Designing a minibinder against a DUF4252 domain-containing protein

The binder covers a largely hydrophobic patch on a DUF4252 domain-containing protein from Bacteroidota. A loop and a nearby helical stretch each present phenylalanines, with asparagine, serine and lysine side chains alongside them.

Target sequence: MAIRKSKEKKLQVQDTLENVREKSMSALNQGGFKKIENNDNLNQIRAKFNNFFVVGNIEIIFAKNDDGVDINLKSTANADNIFALFSSPNDKIMKSFTDNY

Starting binder, a helical miniprotein of 92 residues: HHLPSVDEHEERMRGLIEVLKRLIREAGLEELLRQAEQMEREARELMREFREYLRERGIGERESRRLAPLVFREFMKHFNAFVRKFRRALAQ

Backbone model:
Amino acid sequence: MAIRKSKEKKLQVQDTLENVREKSMSALNQGGFKKIENNDNLNQIRAKFNNFFVVGNIEIIFAKNDDGVDINLKSTANADNIFALFSSPNDKIMKSFTDNY
Amino acid sequence: HHLPSVDEHEERMRGLIEVLKRLIREAGLEELLRQAEQMEREARELMREFREYLRERGIGERESRRLAPLVFREFMKHFNAFVRKFRRALAQ
């Protein structure tokens, strides 16, 4: 059984939910995420991440509020190898999304 | 003969990737070549992170030479998995 660890991050953007969803889908595509599953009823997007050294996934949940939209990110990654000693696989997954948003 | 350095391990990694990229290019497997180029970028970043880890913790040359083969061995697992992917693509 592989060791998996999760990390959560919350972003607040002053934008419409429609724009945030569109930008999030674009960021996932540009970040190399695969098997992107959009569930509009749950305000949720899920995607797989598998670069050469990092295997995991991201879950994005949107929450509309008075100031705009909260983007709740949760990454989960395999962390059972020596790379996890000096590299955060969850940070790499998060960065692959946020750098393209 | 001394234990190979972090630099020597990185050079071995780089050399292995370059040979693989050449073979993939010669085979005309463009999608796999793009994947190998991504592997090269990620390996470079991984080694950068490893060196920063060593610096942050004040790990000197002697101990770094003990850690480097462990990192290289883990890289080899992923590299060998990619080589198998290449061999399967050639069989098609």

All structures and binding outcomes described here are computed predictions, and none is a measurement.

The starting binder meets the target with its second and third helices. Binder M39, E42, A43, L46, F75, H78 and F82 gather around target F52 and F53 in the loop, and H78 hydrogen bonds to the backbone of target F52. Binder L46, F50, Y53, L70, V71 and E74 cover the target stretch from N81 to F86. Binder E49 makes a hydrogen bond to target S87 and a salt bridge to target K92.

Each candidate is made from the best design so far, called the incumbent, and is compared with it. Edits always refer to the binder.

1. Carrying H78Q/F82Y, the modelled complex appears about as stable as the incumbent, which stays. Both edits lie in helix 3. Binder Q78 still touches target F52 and F53 but gives up the histidine's backbone hydrogen bond and its contact with target F83. Binder Y82 rests on target F52 as the phenylalanine does. The hydrogen bond therefore seems dispensable, at least in this pairing.

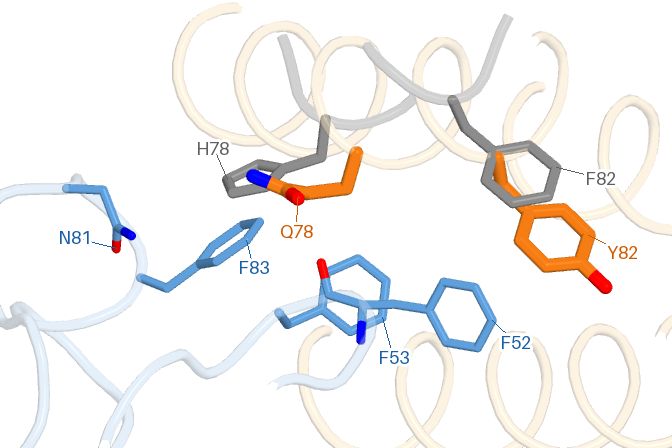
H78Q/F82Y beside target F52, F53, N81 and F83, with old side chains in gray, new ones in orange and target residues in blue. In every panel, a dashed line is a polar contact in that particular model; the discussion ignores those that don't recur across predictions.

2. Following A43Y/E74W, the binder is predicted to bind far less tightly. In the incumbent, A43 on helix 2 sits against target F53, and E74 on helix 3 lies along target N81, I82 and F83. The candidate cannot be placed reliably on the target, so its contacts are unknown. Large rings may crowd these sites, but either edit could be responsible.

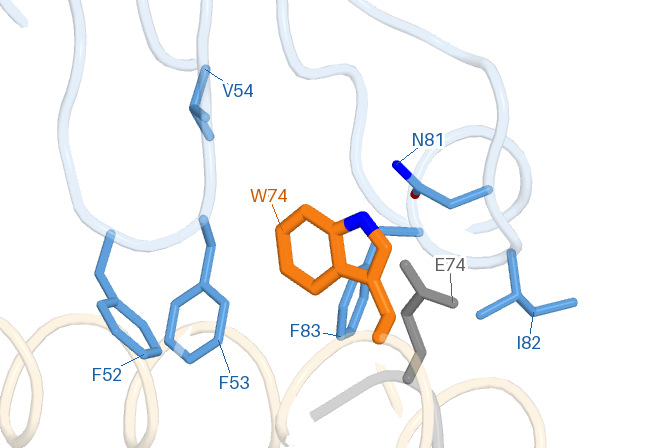
E74W near target F52, F53, N81, I82 and F83.

3. A43L/E45D leaves the binder's predicted potency at the target about the same, and the incumbent stays. On helix 2, L43 only grazes target F53, although it is larger than the alanine that nestles there. Binder position 45 keeps its negative charge and its marginal contact with target K92. Leucine seems to be tolerated at position 43 without adding useful packing.

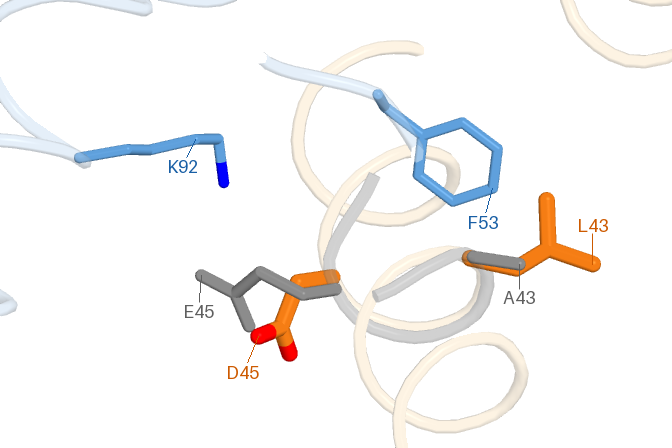
A43L/E45D with target F53 and K92.

4. Consider L70M/F79M: predicted affinity is neither clearly raised nor lowered, and the edits are not kept. On helix 3, methionine takes over the leucine's contact with target I82, while position 79 loses a faint touch on target F52. Binder E45 gains a salt bridge to target K92 and binder V71 reaches target I82, so new contacts alone do not guarantee an improvement.

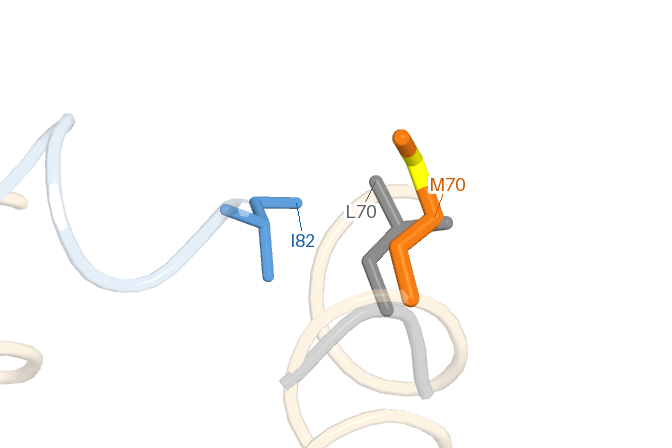
L70M next to target I82.

5. With E42R/F50L set against the incumbent, the predicted advantage in binding goes to the incumbent. On helix 2, R42 keeps target F53 and adds target N51, and L50 still meets target F86. Binder E45 pairs with target K92, but binder L46 loses target F53. The cost may come from that lost packing, the reversed charge or the removal of a ring beside target F86.

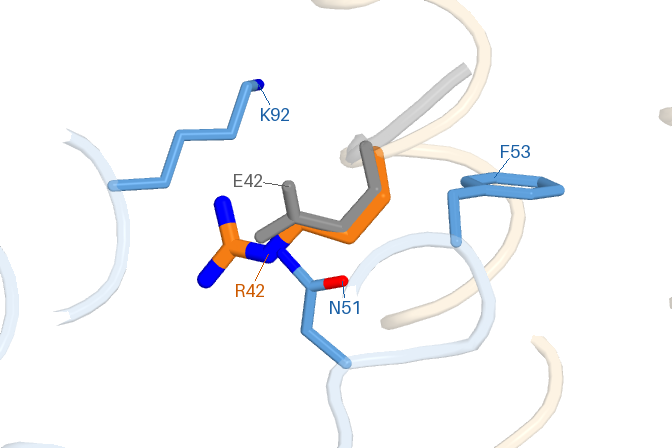
E42R with target N51, F53 and K92.

6. Owing to E49V/E74L, the complex is expected to weaken greatly. No dependable bound arrangement emerges, so any explanation rests on the old contacts. Valine cannot reproduce the hydrogen bond and salt bridge that binder E49 makes to target S87 and K92. Leucine at binder position 74 also removes a polar group near target N81. Either loss could matter.

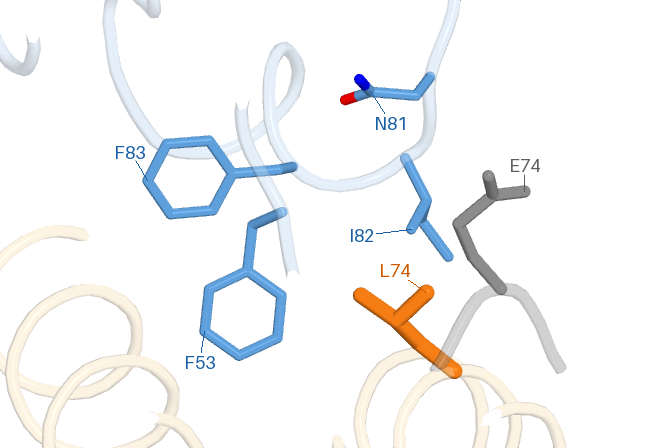
E74L with target F53, N81, I82 and F83.

7. Carrying H9Y/L46F, the modelled complex appears less stable than the incumbent. Binder H9, in helix 1, has no lasting contact with the target, whereas L46, in helix 2, fits among target F53, F83 and F86. The candidate's placement is uncertain. Location makes L46F the likelier cause, perhaps because a rigid ring fits this space less well than leucine.

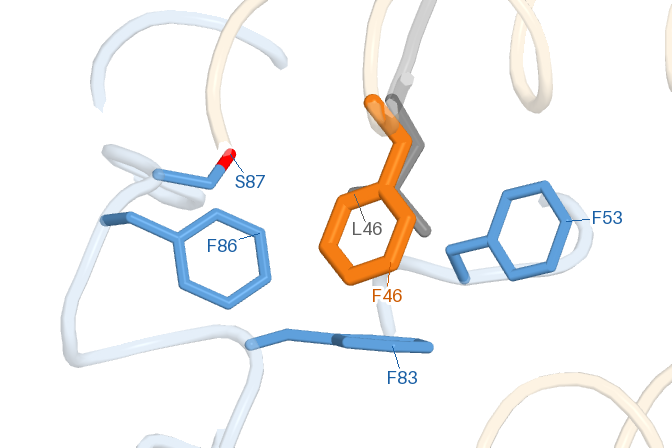
L46F among target F53, F83, F86 and S87.

8. Following L46I/E74K, the binder is expected to hold the target far less tightly. Again the model settles on no trustworthy pose. Isoleucine branches closer to the backbone than leucine, which may spoil the fit among the target's phenylalanines, and lysine reverses the charge beside target N81, I82 and F83. The two effects cannot be separated here.

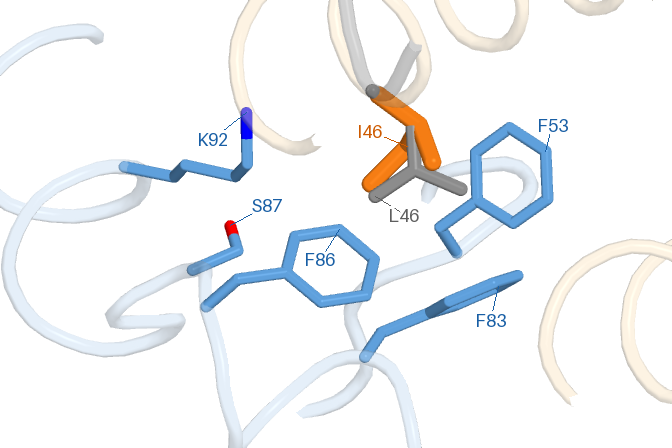
L46I with target F53, F83, F86, S87 and K92.

9. M39F/E74Q renders the binder more potent in predicted binding, and this candidate becomes the incumbent. On helix 2, F39 touches target F52 and F53, where methionine reaches only the former. Binder Q74 keeps the glutamate's contacts with target N81, I82 and F83. Elsewhere, binder V71 gains target I82, while binder H78 stops packing against target F52. Added aromatic packing may help, as may removing a charge from a greasy surface while keeping the side chain's shape and polarity.

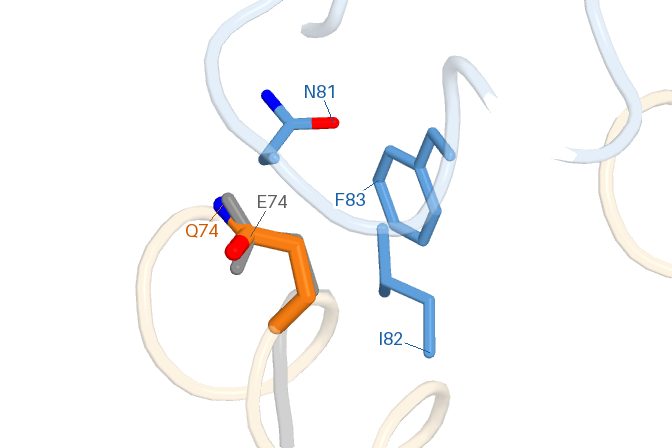
E74Q against target N81, I82 and F83.

10. Consider A43M/L46W: relative to the new incumbent, computed affinity is sharply lowered. Binder A43 and L46 both lie against target F53, with L46 also meeting target F83, and the enlarged pair yields no reliable picture of the complex. Overfilling is plausible, since these positions are a helical turn apart and face the same target ring.

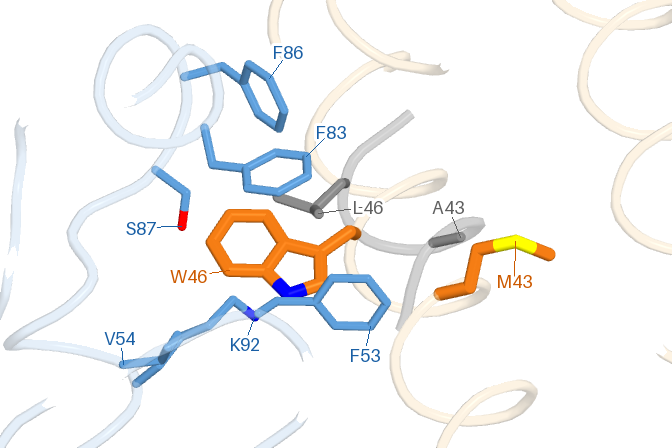
A43M/L46W with target F53, F83, F86 and their neighbours.

11. Between Q38W/Y53F and the incumbent, predicted binding favors the candidate, and both edits are carried forward. On helix 2, W38 covers target N51 as well as target F52, which the glutamine already touches. Binder F53, lacking the tyrosine hydroxyl, keeps target F86 but lets go of target L85, and binder V71 loses target I82. The broad indole against the loop is an attractive explanation, though the edits are not tested apart.

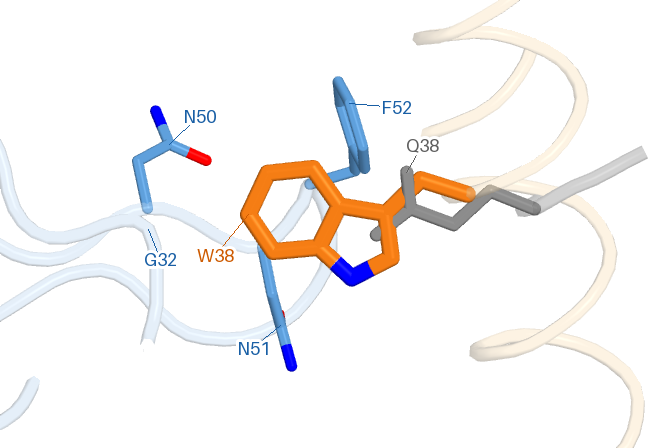
Q38W beside target G32, N50, N51 and F52.

12. Owing to Q35L/A43V, the complex is predicted to weaken. On helix 2, L35 loses the glutamine's contact with target F52, while V43 stays on target F53. Binder W38 gains target F53, but binder F75 loses it, and binder E42 loses both the hydrogen bond and the packing it now has with target N51. The branched valine may shift its neighbours, or the loss of Q35 may loosen the grip on the loop.

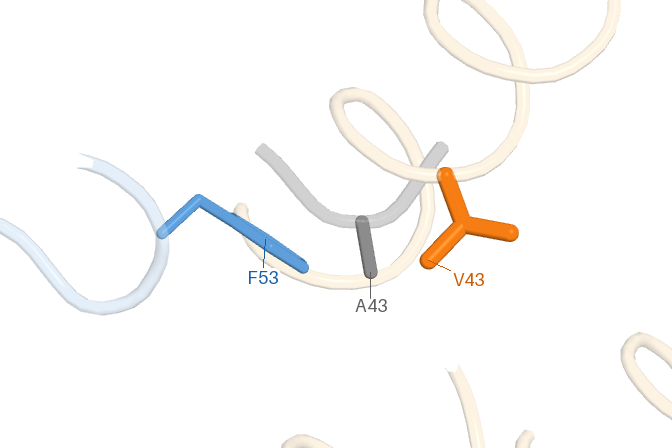
A43V next to target F53.

13. Carrying F39M/F75E, the modelled complex appears far less stable than the incumbent. The contacts alone do not explain this. Binder M39 keeps target F52 and F53, and E75 on helix 3 keeps target F53 and adds target F83. Binder W38 even gains target G32 and F49, and binder L46 gains target F86. A likely cost is burying a carboxylate among aromatic rings, possibly compounded by losing the ring at binder position 39.

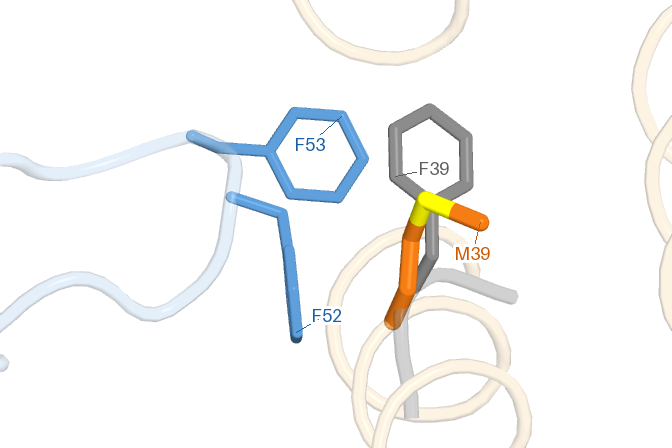
F39M with target F52 and F53.

14. Following W38Q/H78T, the binder is predicted to bind much less tightly. Binder Q38 keeps target F52 but loses target N51. Binder T78 touches target F52 and F53, without the histidine's backbone hydrogen bond or its reach to target F83. Binder E42 now meets target F52 and bonds to its backbone, while binder Q35 leaves it. Since candidate 1 loses the histidine's bond at no evident cost, the missing indole or the shortness of threonine seems a better explanation.

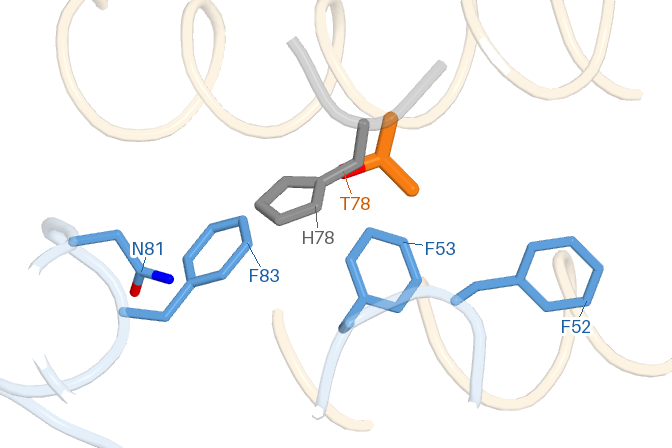
H78T with target F52, F53, N81 and F83.

15. W38E/F39M renders the binder less potent in predicted binding. Both new side chains touch target F52, but position 38 loses target N51 and position 39 loses target F53. A salt bridge from binder E45 to target K92 and a contact from binder L46 to target F86 do not make up the difference. This suggests that aromatic cover over the loop is valuable.

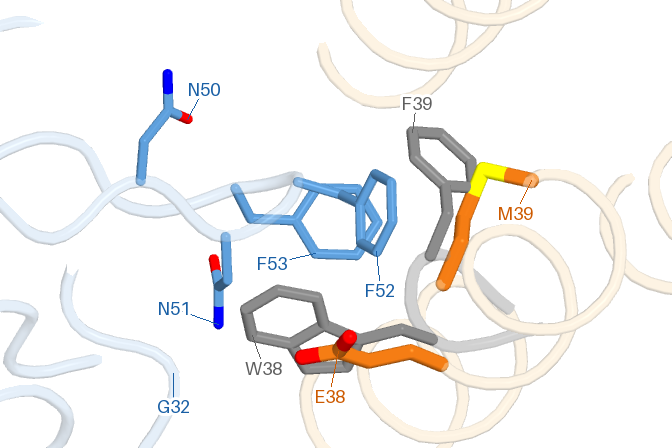
W38E/F39M beside target G32, N50, N51, F52 and F53.

16. Consider D7E/V71W: predicted affinity is raised, and the candidate takes over as incumbent. Position 7, in helix 1, makes no steady contact with the target before or after. On helix 3, V71 by now touches only target F86, whereas tryptophan spans target F83 and F86. Binder E49 also settles against target S87. The larger ring is the probable source of the gain, an inference from its place at the interface.

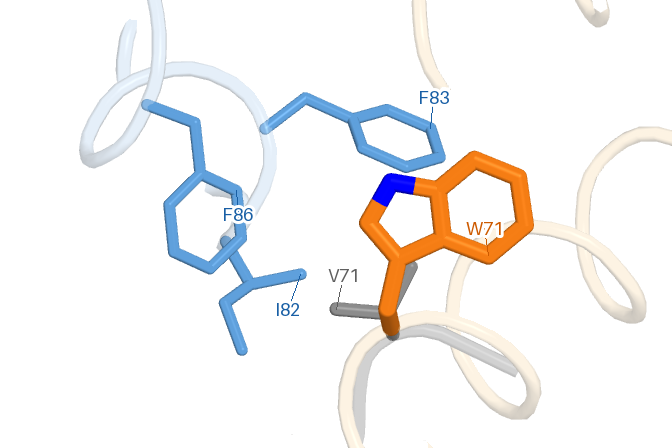
V71W with target I82, F83 and F86.

17. With E42T/Q74F set against the incumbent, predicted binding favors the incumbent by a wide margin. Binder T42 keeps target F53 but loses the hydrogen bond and packing with target N51. Binder F74 lies on target F53 and F83, leaving target N81 and I82. Binder W71 loses target F83 and binder E49 no longer packs against target S87, although binder E45 and L46 gain target K92. Both edits abandon a target asparagine, and the new ring may also compete with binder W71.

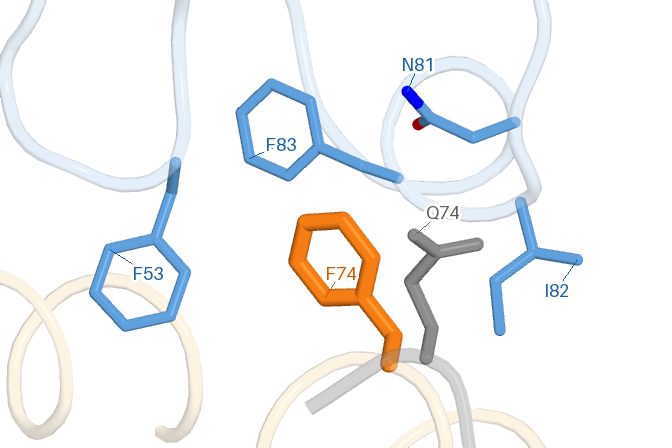
Q74F with target F53, N81, I82 and F83.

18. Owing to W38E/A43F, the complex is expected to weaken greatly, and its geometry is too uncertain to assign contacts. The edits remove the indole from target N51 and F52 and put a ring where alanine meets target F53. Candidate 15 also carries W38E and suffers less, which points toward crowding by binder F43 without isolating it.

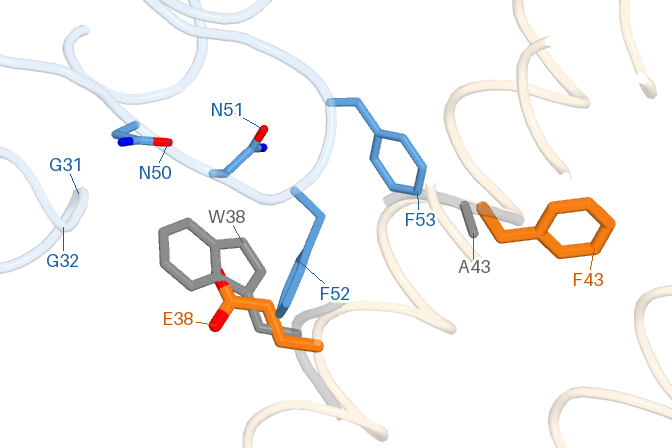
W38E/A43F near target G31, G32, N50, N51, F52 and F53.

The best design overall is candidate 16, which carries D7E/Q38W/M39F/Y53F/V71W/E74Q relative to the start. It is predicted to bind far better than the starting design, and its interface is modelled with confidence.

Final sequence: HHLPSVEEHEERMRGLIEVLKRLIREAGLEELLRQAEWFEREARELMREFREFLRERGIGERESRRLAPLWFRQFMKHFNAFVRKFRRALAQ

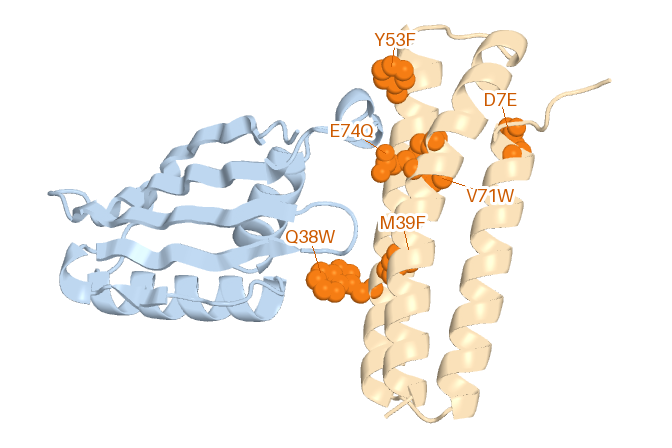
The whole final complex, with the target in pale blue, the binder in pale orange and the side chains that differ from the start as orange spheres.

Against this target, the predictions favor aromatic side chains spread over the phenylalanine patch. Binder W38 and F39 cover the target loop from N51 to F53, supported by binder Q35, F75, H78 and F82. Binder F50, F53 and W71 gather around target F86, with W71 extending to target F83. Because the edits come in pairs, the preference at any single position remains an inference.

Between these groups, the predictions favor modest size: leucine at binder position 46 and alanine at 43, where leucine is also tolerated. They favor long polar side chains where the target offers polar partners, with binder E42 at target N51, binder E49 at target S87 and K92, and a neutral Q74 along target N81, I82 and F83.

The binder changes to avoid, judging from the candidates predicted to bind less well, are rings at position 43, replacement of L46, a charge at 75, hydrophobic or positive residues at 74, and loss of the aromatic pair at 38 and 39 or of the glutamates at 42 and 49.